# Fitting antibody side chains to the WDR59 RWD domain

How does an antibody grip a surface that is largely polar and already well served by water? This site on the RWD domain of human WDR59, a GATOR2 complex protein, combines a threonine-rich loop with strands bearing both acidic and basic side chains. Every polar group that a binder buries gives up water and needs a new partner.

The structures and outcomes below are all computed, so each change in binding is a prediction and not a measurement.

Target sequence: QEFSLINVQIRNVNVEMDAADRSCTVSVHCSNHRVKMLVKFPAQYPNNAAPSFQFINPTTITSTMKAKLLKILKDTALQKVKRGQSCLEPCLRQLVSCLESF

Starting antibody Fv: VH: QVQLQQSGPRLVRPSQTLSLTCAISGDSISAINVLWSWIRQSPSRGLEWLGRTYRDFRWLNDYAVSVKSRITVNPDTSRNQFTLQLNSVTPEDTALYYCARLSDNNDDGDDGRDYWGQGTLVTVSS VL: QSALTQPASVSGSPGQSITISCTGTSSDVGNLELVSWYQQHPDKAPKVLLYEFNKRPSGVSSRFSGSKSGNTASLTISGLQAEDQADYHCSSVDGGLLYVFGGGTKLTVL

Antibody residues are marked HC (heavy chain) or LC (light chain) and numbered sequentially along each chain, not by an antibody scheme. Unmarked residues belong to the target. Each variant is built from and compared with the parent, the best design so far.

## 1. LC Leu34Gly/Gly96Ser

LC Leu34 rests against Thr60 and Thr62, while LC Gly96 grazes Arg34. What happens when they become glycine and serine?

The variant ranks far worse, and no reliable binding arrangement emerges. Removing the leucine plausibly leaves the threonines uncovered and loosens CDR-L1, though the two replacements are not separated here.

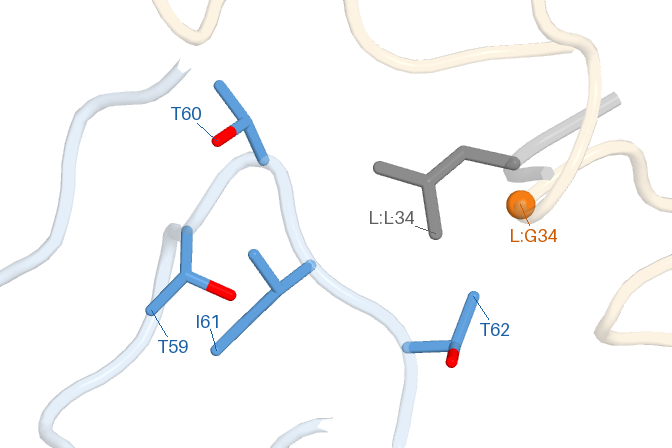
LC Leu34Gly beside Thr60 and Thr62, with the old side chain in gray, the new residue in orange and target residues in blue. Each close-up shows one of several predicted models, with close polar atoms joined by dashes; the text counts only contacts that most of the models share.

## 2. HC Asn33Tyr/Asn106Thr

HC Asn33 hydrogen-bonds with Asn57, and HC Asn106 only brushes Asn57 and Lys66. How do tyrosine and threonine compare?

Predicted binding is weaker. HC Tyr33 leans on Ile56 without the hydrogen bonds, HC Thr106 remains marginal, and the HC Asp56 salt bridge to Lys36 disappears. Aromatic bulk seems a poor substitute for a small amide matched to the target backbone.

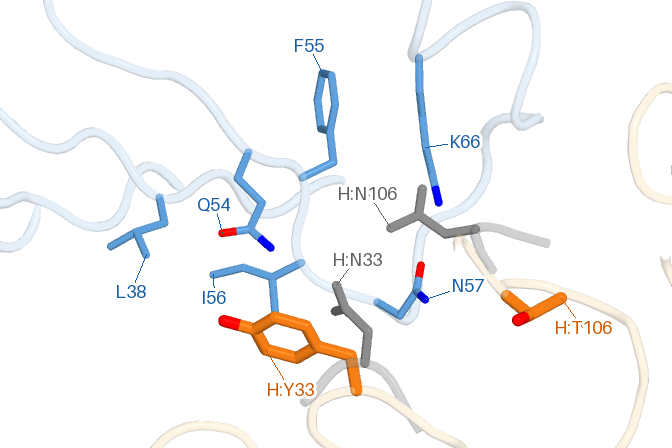
HC Asn33Tyr/Asn106Thr with Ile56, Asn57 and Lys66.

## 3. LC Asn31Ser/Gly95Gln

LC Asn31 scarcely reaches His33, and LC Gly95 bonds to Arg34 through its backbone. What do serine and glutamine change?

The ranking hardly moves, so the parent stays. LC Ser31 is still peripheral, while LC Gln95 gives up Arg34 for a hydrogen bond to the backbone of target Ser31, probably an even exchange.

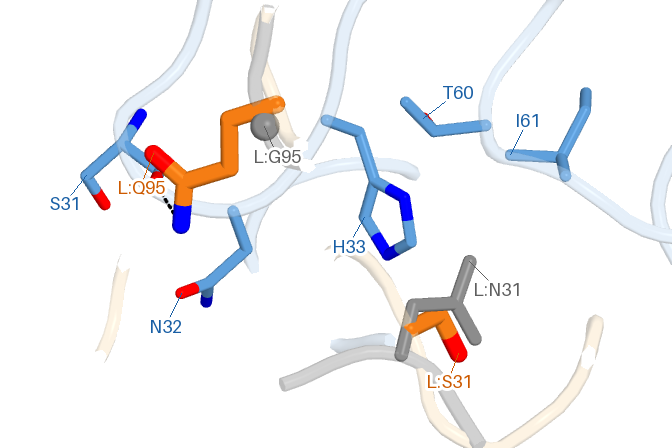
LC Asn31Ser/Gly95Gln near target Ser31, His33 and Thr60.

## 4. LC Asn31His/Leu34His

LC Asn31 skims His33, and LC Leu34 covers Thr60 and Thr62. What follows from putting histidine at both?

This variant ranks worse despite new contacts. LC His31 meets Asn32, and LC His34 lies along the loop, bonding to the backbone of Thr60 and Ile61. The contacts do not explain the loss; burying a polar ring may cost more than its bonds return.

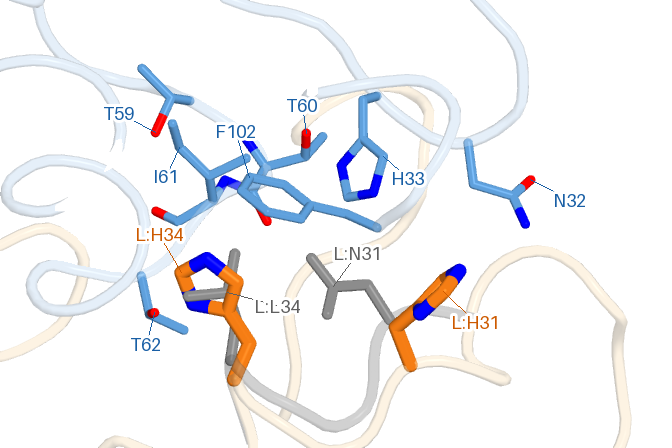
LC Asn31His/Leu34His with Asn32, Thr60, Ile61 and Thr62.

## 5. HC Asn33Tyr and LC Leu34Thr/Leu97Asn

HC Asn33 bonds to Asn57, LC Leu34 covers Thr60 and Thr62, and LC Leu97 spans Arg34 and Pro58 through Thr60. How do tyrosine, threonine and asparagine fare in their places?

They rank far worse, leaving no trustworthy model of the complex. Losing hydrogen bonds and nonpolar cover together probably undermines the grip on the loop, but no single replacement can be blamed.

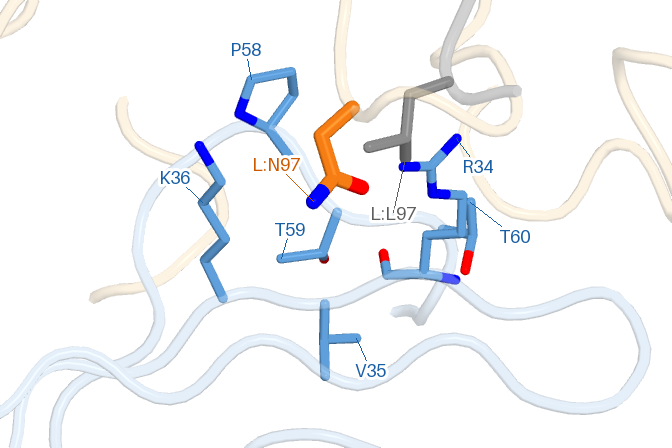
LC Leu97Asn with Arg34, Pro58, Thr59 and Thr60.

## 6. LC Asn31Gln/Lys55Gln

LC Asn31 lies at the edge of His33, and LC Lys55 hydrogen-bonds to Ser63. What if both become glutamine?

Predicted binding is essentially unchanged. LC Gln31 reaches Thr60 and bonds to the Asn32 backbone, while LC Gln55 keeps no lasting contact. Gain and loss may cancel, and the starting design remains the parent.

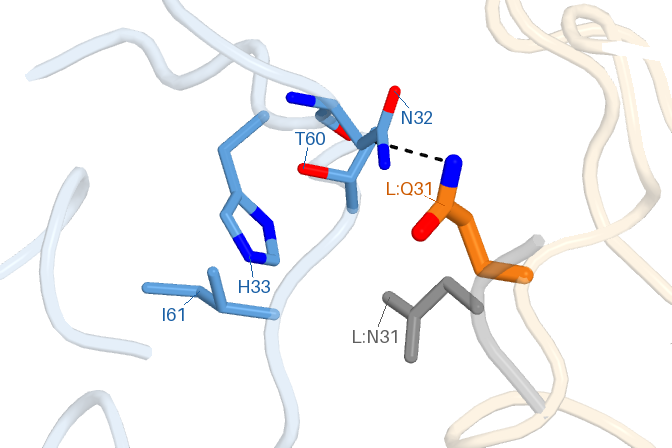
LC Asn31Gln near Asn32, His33 and Thr60.

## 7. HC Phe57Ile/Asn106Ser

HC Phe57 sits on Leu38, and HC Asn106 brushes Asn57 and Lys66. What comes of shrinking them to isoleucine and serine?

The variant ranks better and becomes the parent. HC Ile57 has no persistent contact, but the HC Ser106 backbone bonds to Lys66. Smaller side chains may let the heavy-chain loops settle more comfortably, although neither replacement is tested alone.

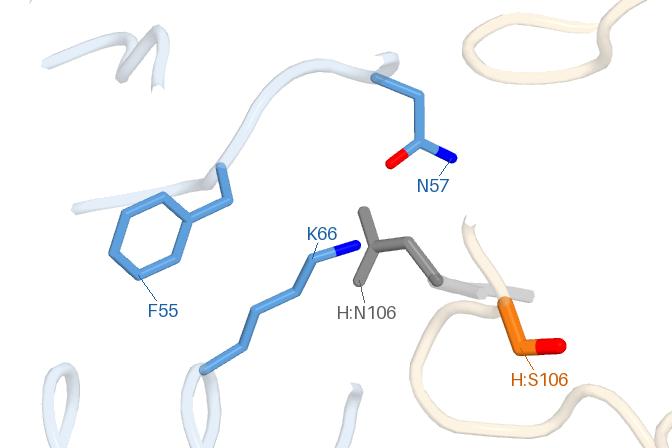
HC Asn106Ser with Phe55, Asn57 and Lys66.

## 8. LC Gly95Ser/Leu97Ala

In this parent, LC Gly95 just grazes Arg34, while LC Leu97 still spans Arg34 and Pro58 through Thr60. Where do serine and alanine leave the design?

It ranks about level and is not kept. LC Ala97 retains only Pro58, LC Ser95 meets Asn32, and Arg34 finds HC Tyr54 and a salt bridge with HC Asp62. These new partners may offset the lost packing.

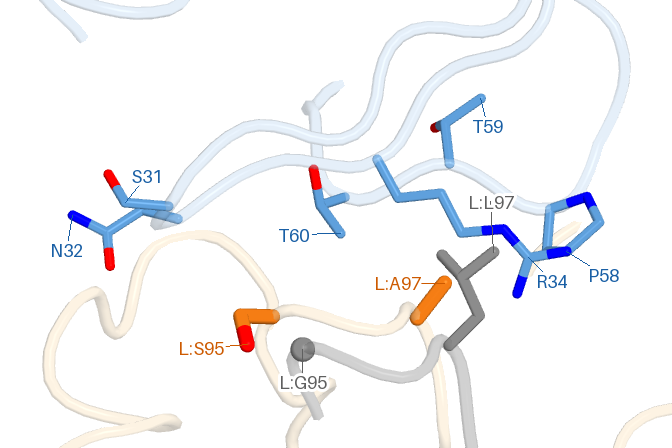
LC Gly95Ser/Leu97Ala with Asn32, Arg34 and Pro58.

## 9. HC Ser106Gly and LC Gly95Ser

The HC Ser106 backbone bonds to Lys66, and LC Gly95 grazes Arg34. Does exchanging their residue types matter?

The prediction shows little difference, and the parent stands. HC Gly106 loses its contact, and LC Ser95 touches the target only lightly, suggesting that the Lys66 backbone bond is dispensable.

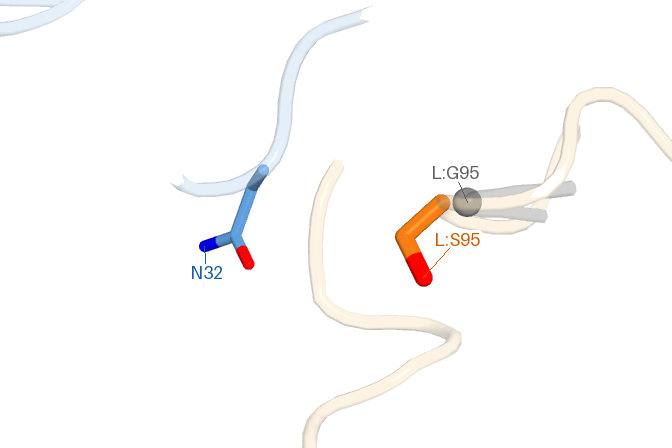
LC Gly95Ser beside Asn32.

## 10. HC Asp56Glu and LC Leu97Ser

HC Asp56 pairs with Lys36 and touches target Ile56; LC Leu97 covers Arg34 and the loop. What do a longer acid and a small hydroxyl side chain do?

The variant is predicted to bind more weakly. HC Glu56 preserves the salt bridge, but LC Ser97 reaches only Pro58, and HC Asn33 and HC Asn105 lose contacts around Asn57. Since alanine is tolerated at LC 97, polarity or the longer acid seems a likelier cause than lost bulk alone.

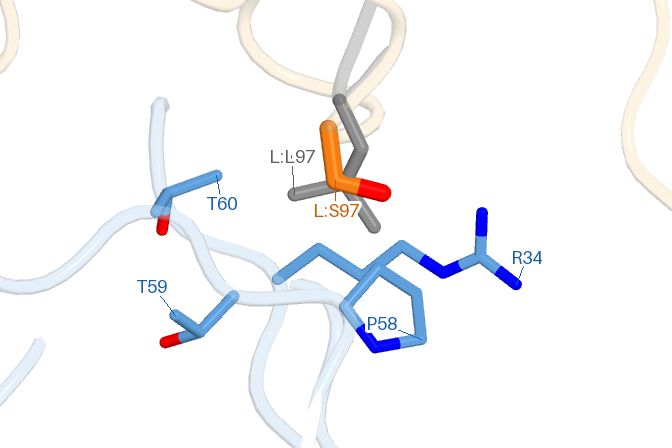
LC Leu97Ser with Arg34, Pro58, Thr59 and Thr60.

## 11. HC Asp56Ile/Asn105Ser

HC Asp56 pairs with Lys36, while HC Asn105 lies along the loop, bonding to Asn57 and Thr59. How do isoleucine and serine perform?

Together they rank worse. HC Ile56 touches target Ile56 but cannot form a salt bridge, HC Ser105 hardly reaches Asn57, and HC Asp107 parts from Lys66. The combined loss of polar contacts is the likely cost.

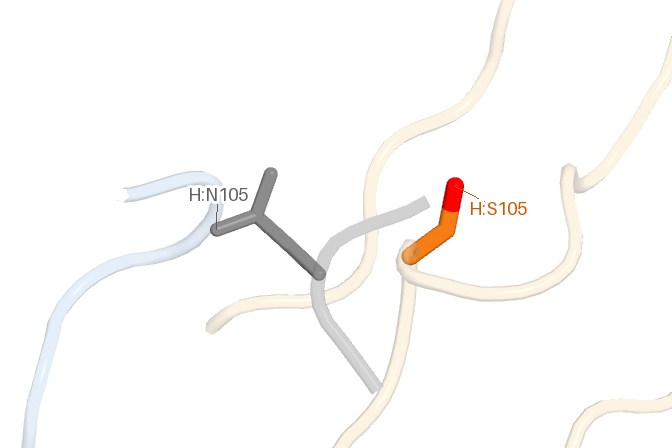
HC Asn105Ser, with the old binder laid onto the new pose and no target residue near enough to draw.

## 12. HC Ile57Phe/Asn105Ala and LC Gly95Ser

HC Ile57 has no regular partner, HC Asn105 bonds to Asn57 and Thr59, and LC Gly95 grazes Arg34. What results from phenylalanine, alanine and serine?

The variant roughly ties with the parent, which stays. HC Phe57 meets Thr25, and LC Ser95 meets Asn32. HC Ala105 touches Thr62 and bonds backbone to backbone with Ser63, while HC Asp104 takes up Asn57. CDR-H3 can apparently rearrange to replace the asparagine's bonds.

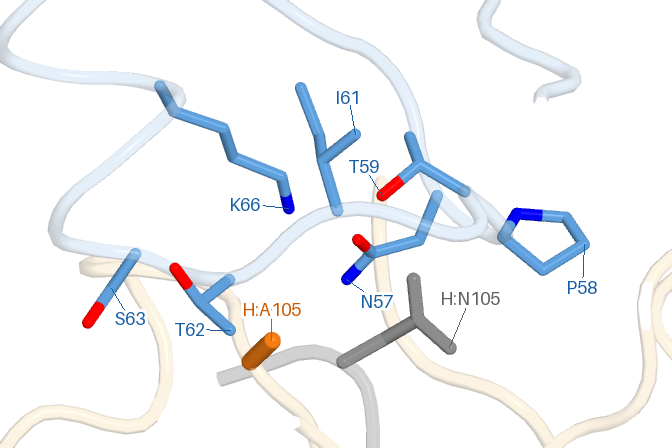
HC Asn105Ala with Asn57, Thr59, Thr62 and Ser63.

## 13. HC Tyr54Val/Asp107Gln

HC Tyr54 rests on Pro58, and HC Asp107 forms a salt bridge with Lys66. What is the effect of valine and glutamine?

Predicted binding holds about steady, and neither is adopted. Both new side chains make only glancing contact, but HC Asn105 now bonds to Lys66, which may compensate.

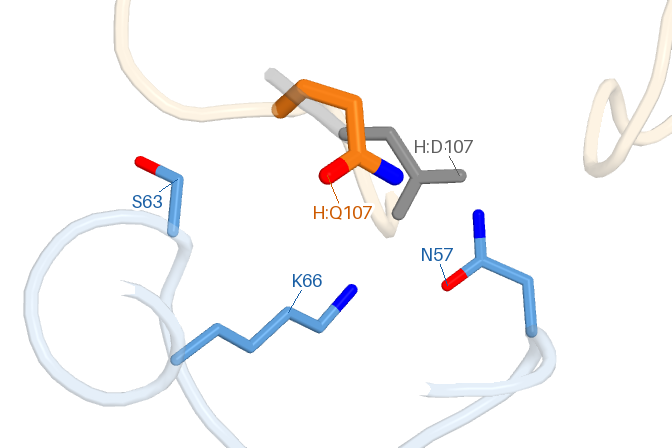
HC Asp107Gln near Asn57, Ser63 and Lys66.

## 14. HC Asp56Gln/Asp107Gln

These aspartates pair with Lys36 and Lys66, respectively. What happens when both become neutral glutamine?

The rank is much the same, leaving the parent in place. HC Gln56 touches target Ile56 and bonds to the Asn57 backbone, while HC Gln107 is marginal. The salt bridges probably return little beyond the cost of displacing water from their charges.

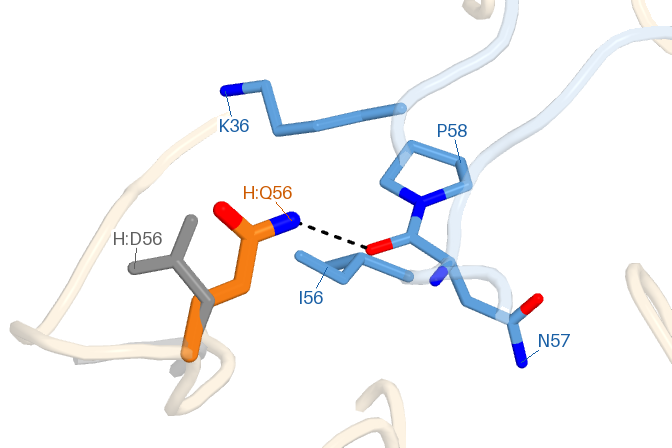
HC Asp56Gln with target Lys36, Ile56 and Asn57.

## 15. HC Asp56Thr/Leu60Tyr/Ser106Gly

HC Asp56 pairs with Lys36, HC Leu60 scarcely reaches that lysine, and HC Ser106 bonds to Lys66 through its backbone. How do threonine, tyrosine and glycine compare?

The variant is predicted to bind more tightly, and all three replacements carry forward. HC Thr56 bonds to Thr25 while touching target Ile56, and HC Tyr60 lies against Lys36 and bonds to Glu16. HC Ile57 also reaches Glu16, whereas HC Gly106 has no stable contact. Side chains that combine a hydroxyl with packing surface seem to suit these strands, though the credit cannot be divided.

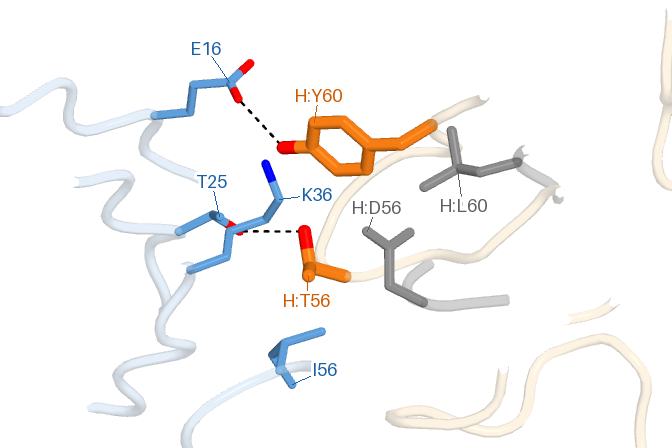
HC Asp56Thr/Leu60Tyr with target Glu16, Thr25, Lys36 and Ile56.

## 16. HC Asp104Gln and LC Gly96Ser

HC Asp104 now hydrogen-bonds to Asn57, and LC Gly96 brushes Arg34. What do glutamine and serine bring?

The pair ranks better and gives the new parent. HC Gln104 lies against Asn57 and bonds to the Thr59 backbone; LC Ser96 still only brushes Arg34. Glutamine's reach and ability to donate hydrogen bonds offer a plausible, unisolated explanation. The serine's presence here also points to LC Leu34Gly as the trouble in variant 1.

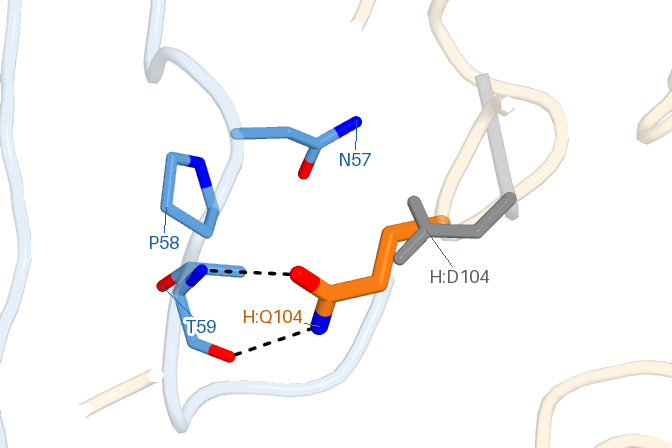
HC Asp104Gln with Asn57, Pro58 and Thr59.

## 17. HC Thr56Ile/Asn105Ser and LC Glu33Leu

HC Thr56 bonds to Thr25, HC Asn105 bonds to Asn57, and LC Glu33 rests on Thr62. What follows from isoleucine, serine and leucine?

The variant ranks slightly worse and is set aside. HC Ile56 touches Thr25, Lys36 and target Ile56 but lacks the hydroxyl bond. HC Ser105 bonds to Asn57 and Lys66, and LC Leu33 shifts to Thr60. The missing Thr25 bond, with lost packing by HC Tyr60 and HC Gln104, may narrowly outweigh the gains.

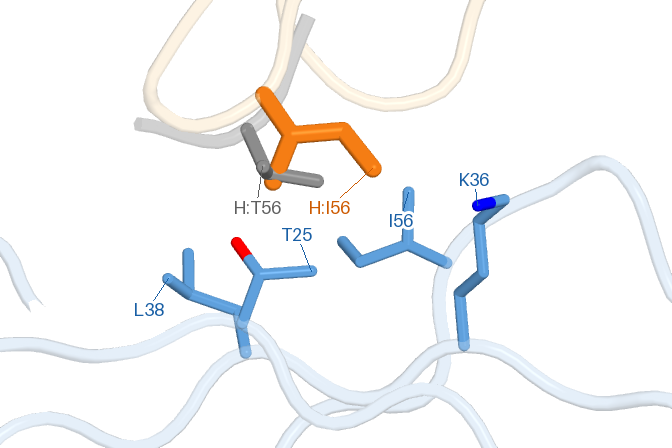
HC Thr56Ile with target Thr25, Lys36 and Ile56.

## What this target wants from a binder

The best design is variant 16, which ranks far better than the start and has a confidently predicted interface. It carries HC Asp56Thr/Phe57Ile/Leu60Tyr/Asp104Gln/Asn106Gly and LC Gly96Ser.

Final sequence: VH: QVQLQQSGPRLVRPSQTLSLTCAISGDSISAINVLWSWIRQSPSRGLEWLGRTYRTIRWYNDYAVSVKSRITVNPDTSRNQFTLQLNSVTPEDTALYYCARLSQNGDDGDDGRDYWGQGTLVTVSS VL: QSALTQPASVSGSPGQSITISCTGTSSDVGNLELVSWYQQHPDKAPKVLLYEFNKRPSGVSSRFSGSKSGNTASLTISGLQAEDQADYHCSSVDGSLLYVFGGGTKLTVL

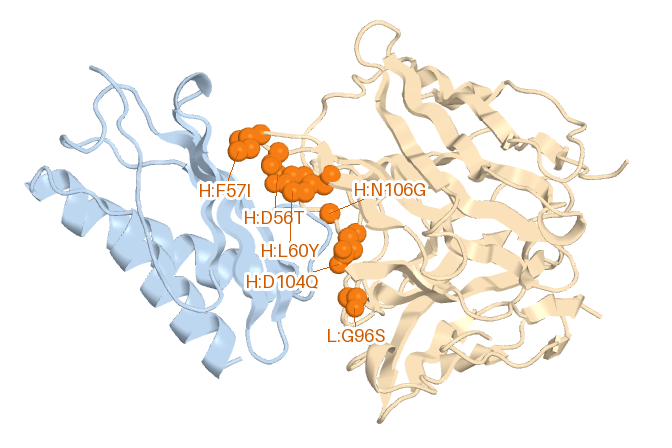
The final complex, with the target pale blue, the binder pale orange and side chains that differ from the start as orange spheres.

The predictions favor a grip centered on the loop from Asn57 to Thr62. Neutral amides at HC 33, 104 and 105 supply hydrogen bonds, while HC Leu35, HC Arg52, HC Tyr54 and LC Leu97 surround Pro58. LC Leu34 covers Thr60 and Thr62, and LC Glu52 bonds to neighboring Ser63.

On the strands, they favor hydroxyl-bearing side chains that also pack: threonine at HC 56 and tyrosine at HC 60, alongside HC Ile57 and a salt bridge from HC Arg58 to Glu16. Salt bridges to Lys36 and Lys66 appear optional, a small residue suits HC 106, and LC 31 and 95 tolerate several polar replacements.

The predictions argue against replacing LC Leu34 with small or polar residues, and against tyrosine at HC 33, serine or asparagine at LC 97, and isoleucine at HC 56 together with serine at HC 105. Each preference is inferred from combined replacements, and added contacts alone do not guarantee tighter predicted binding.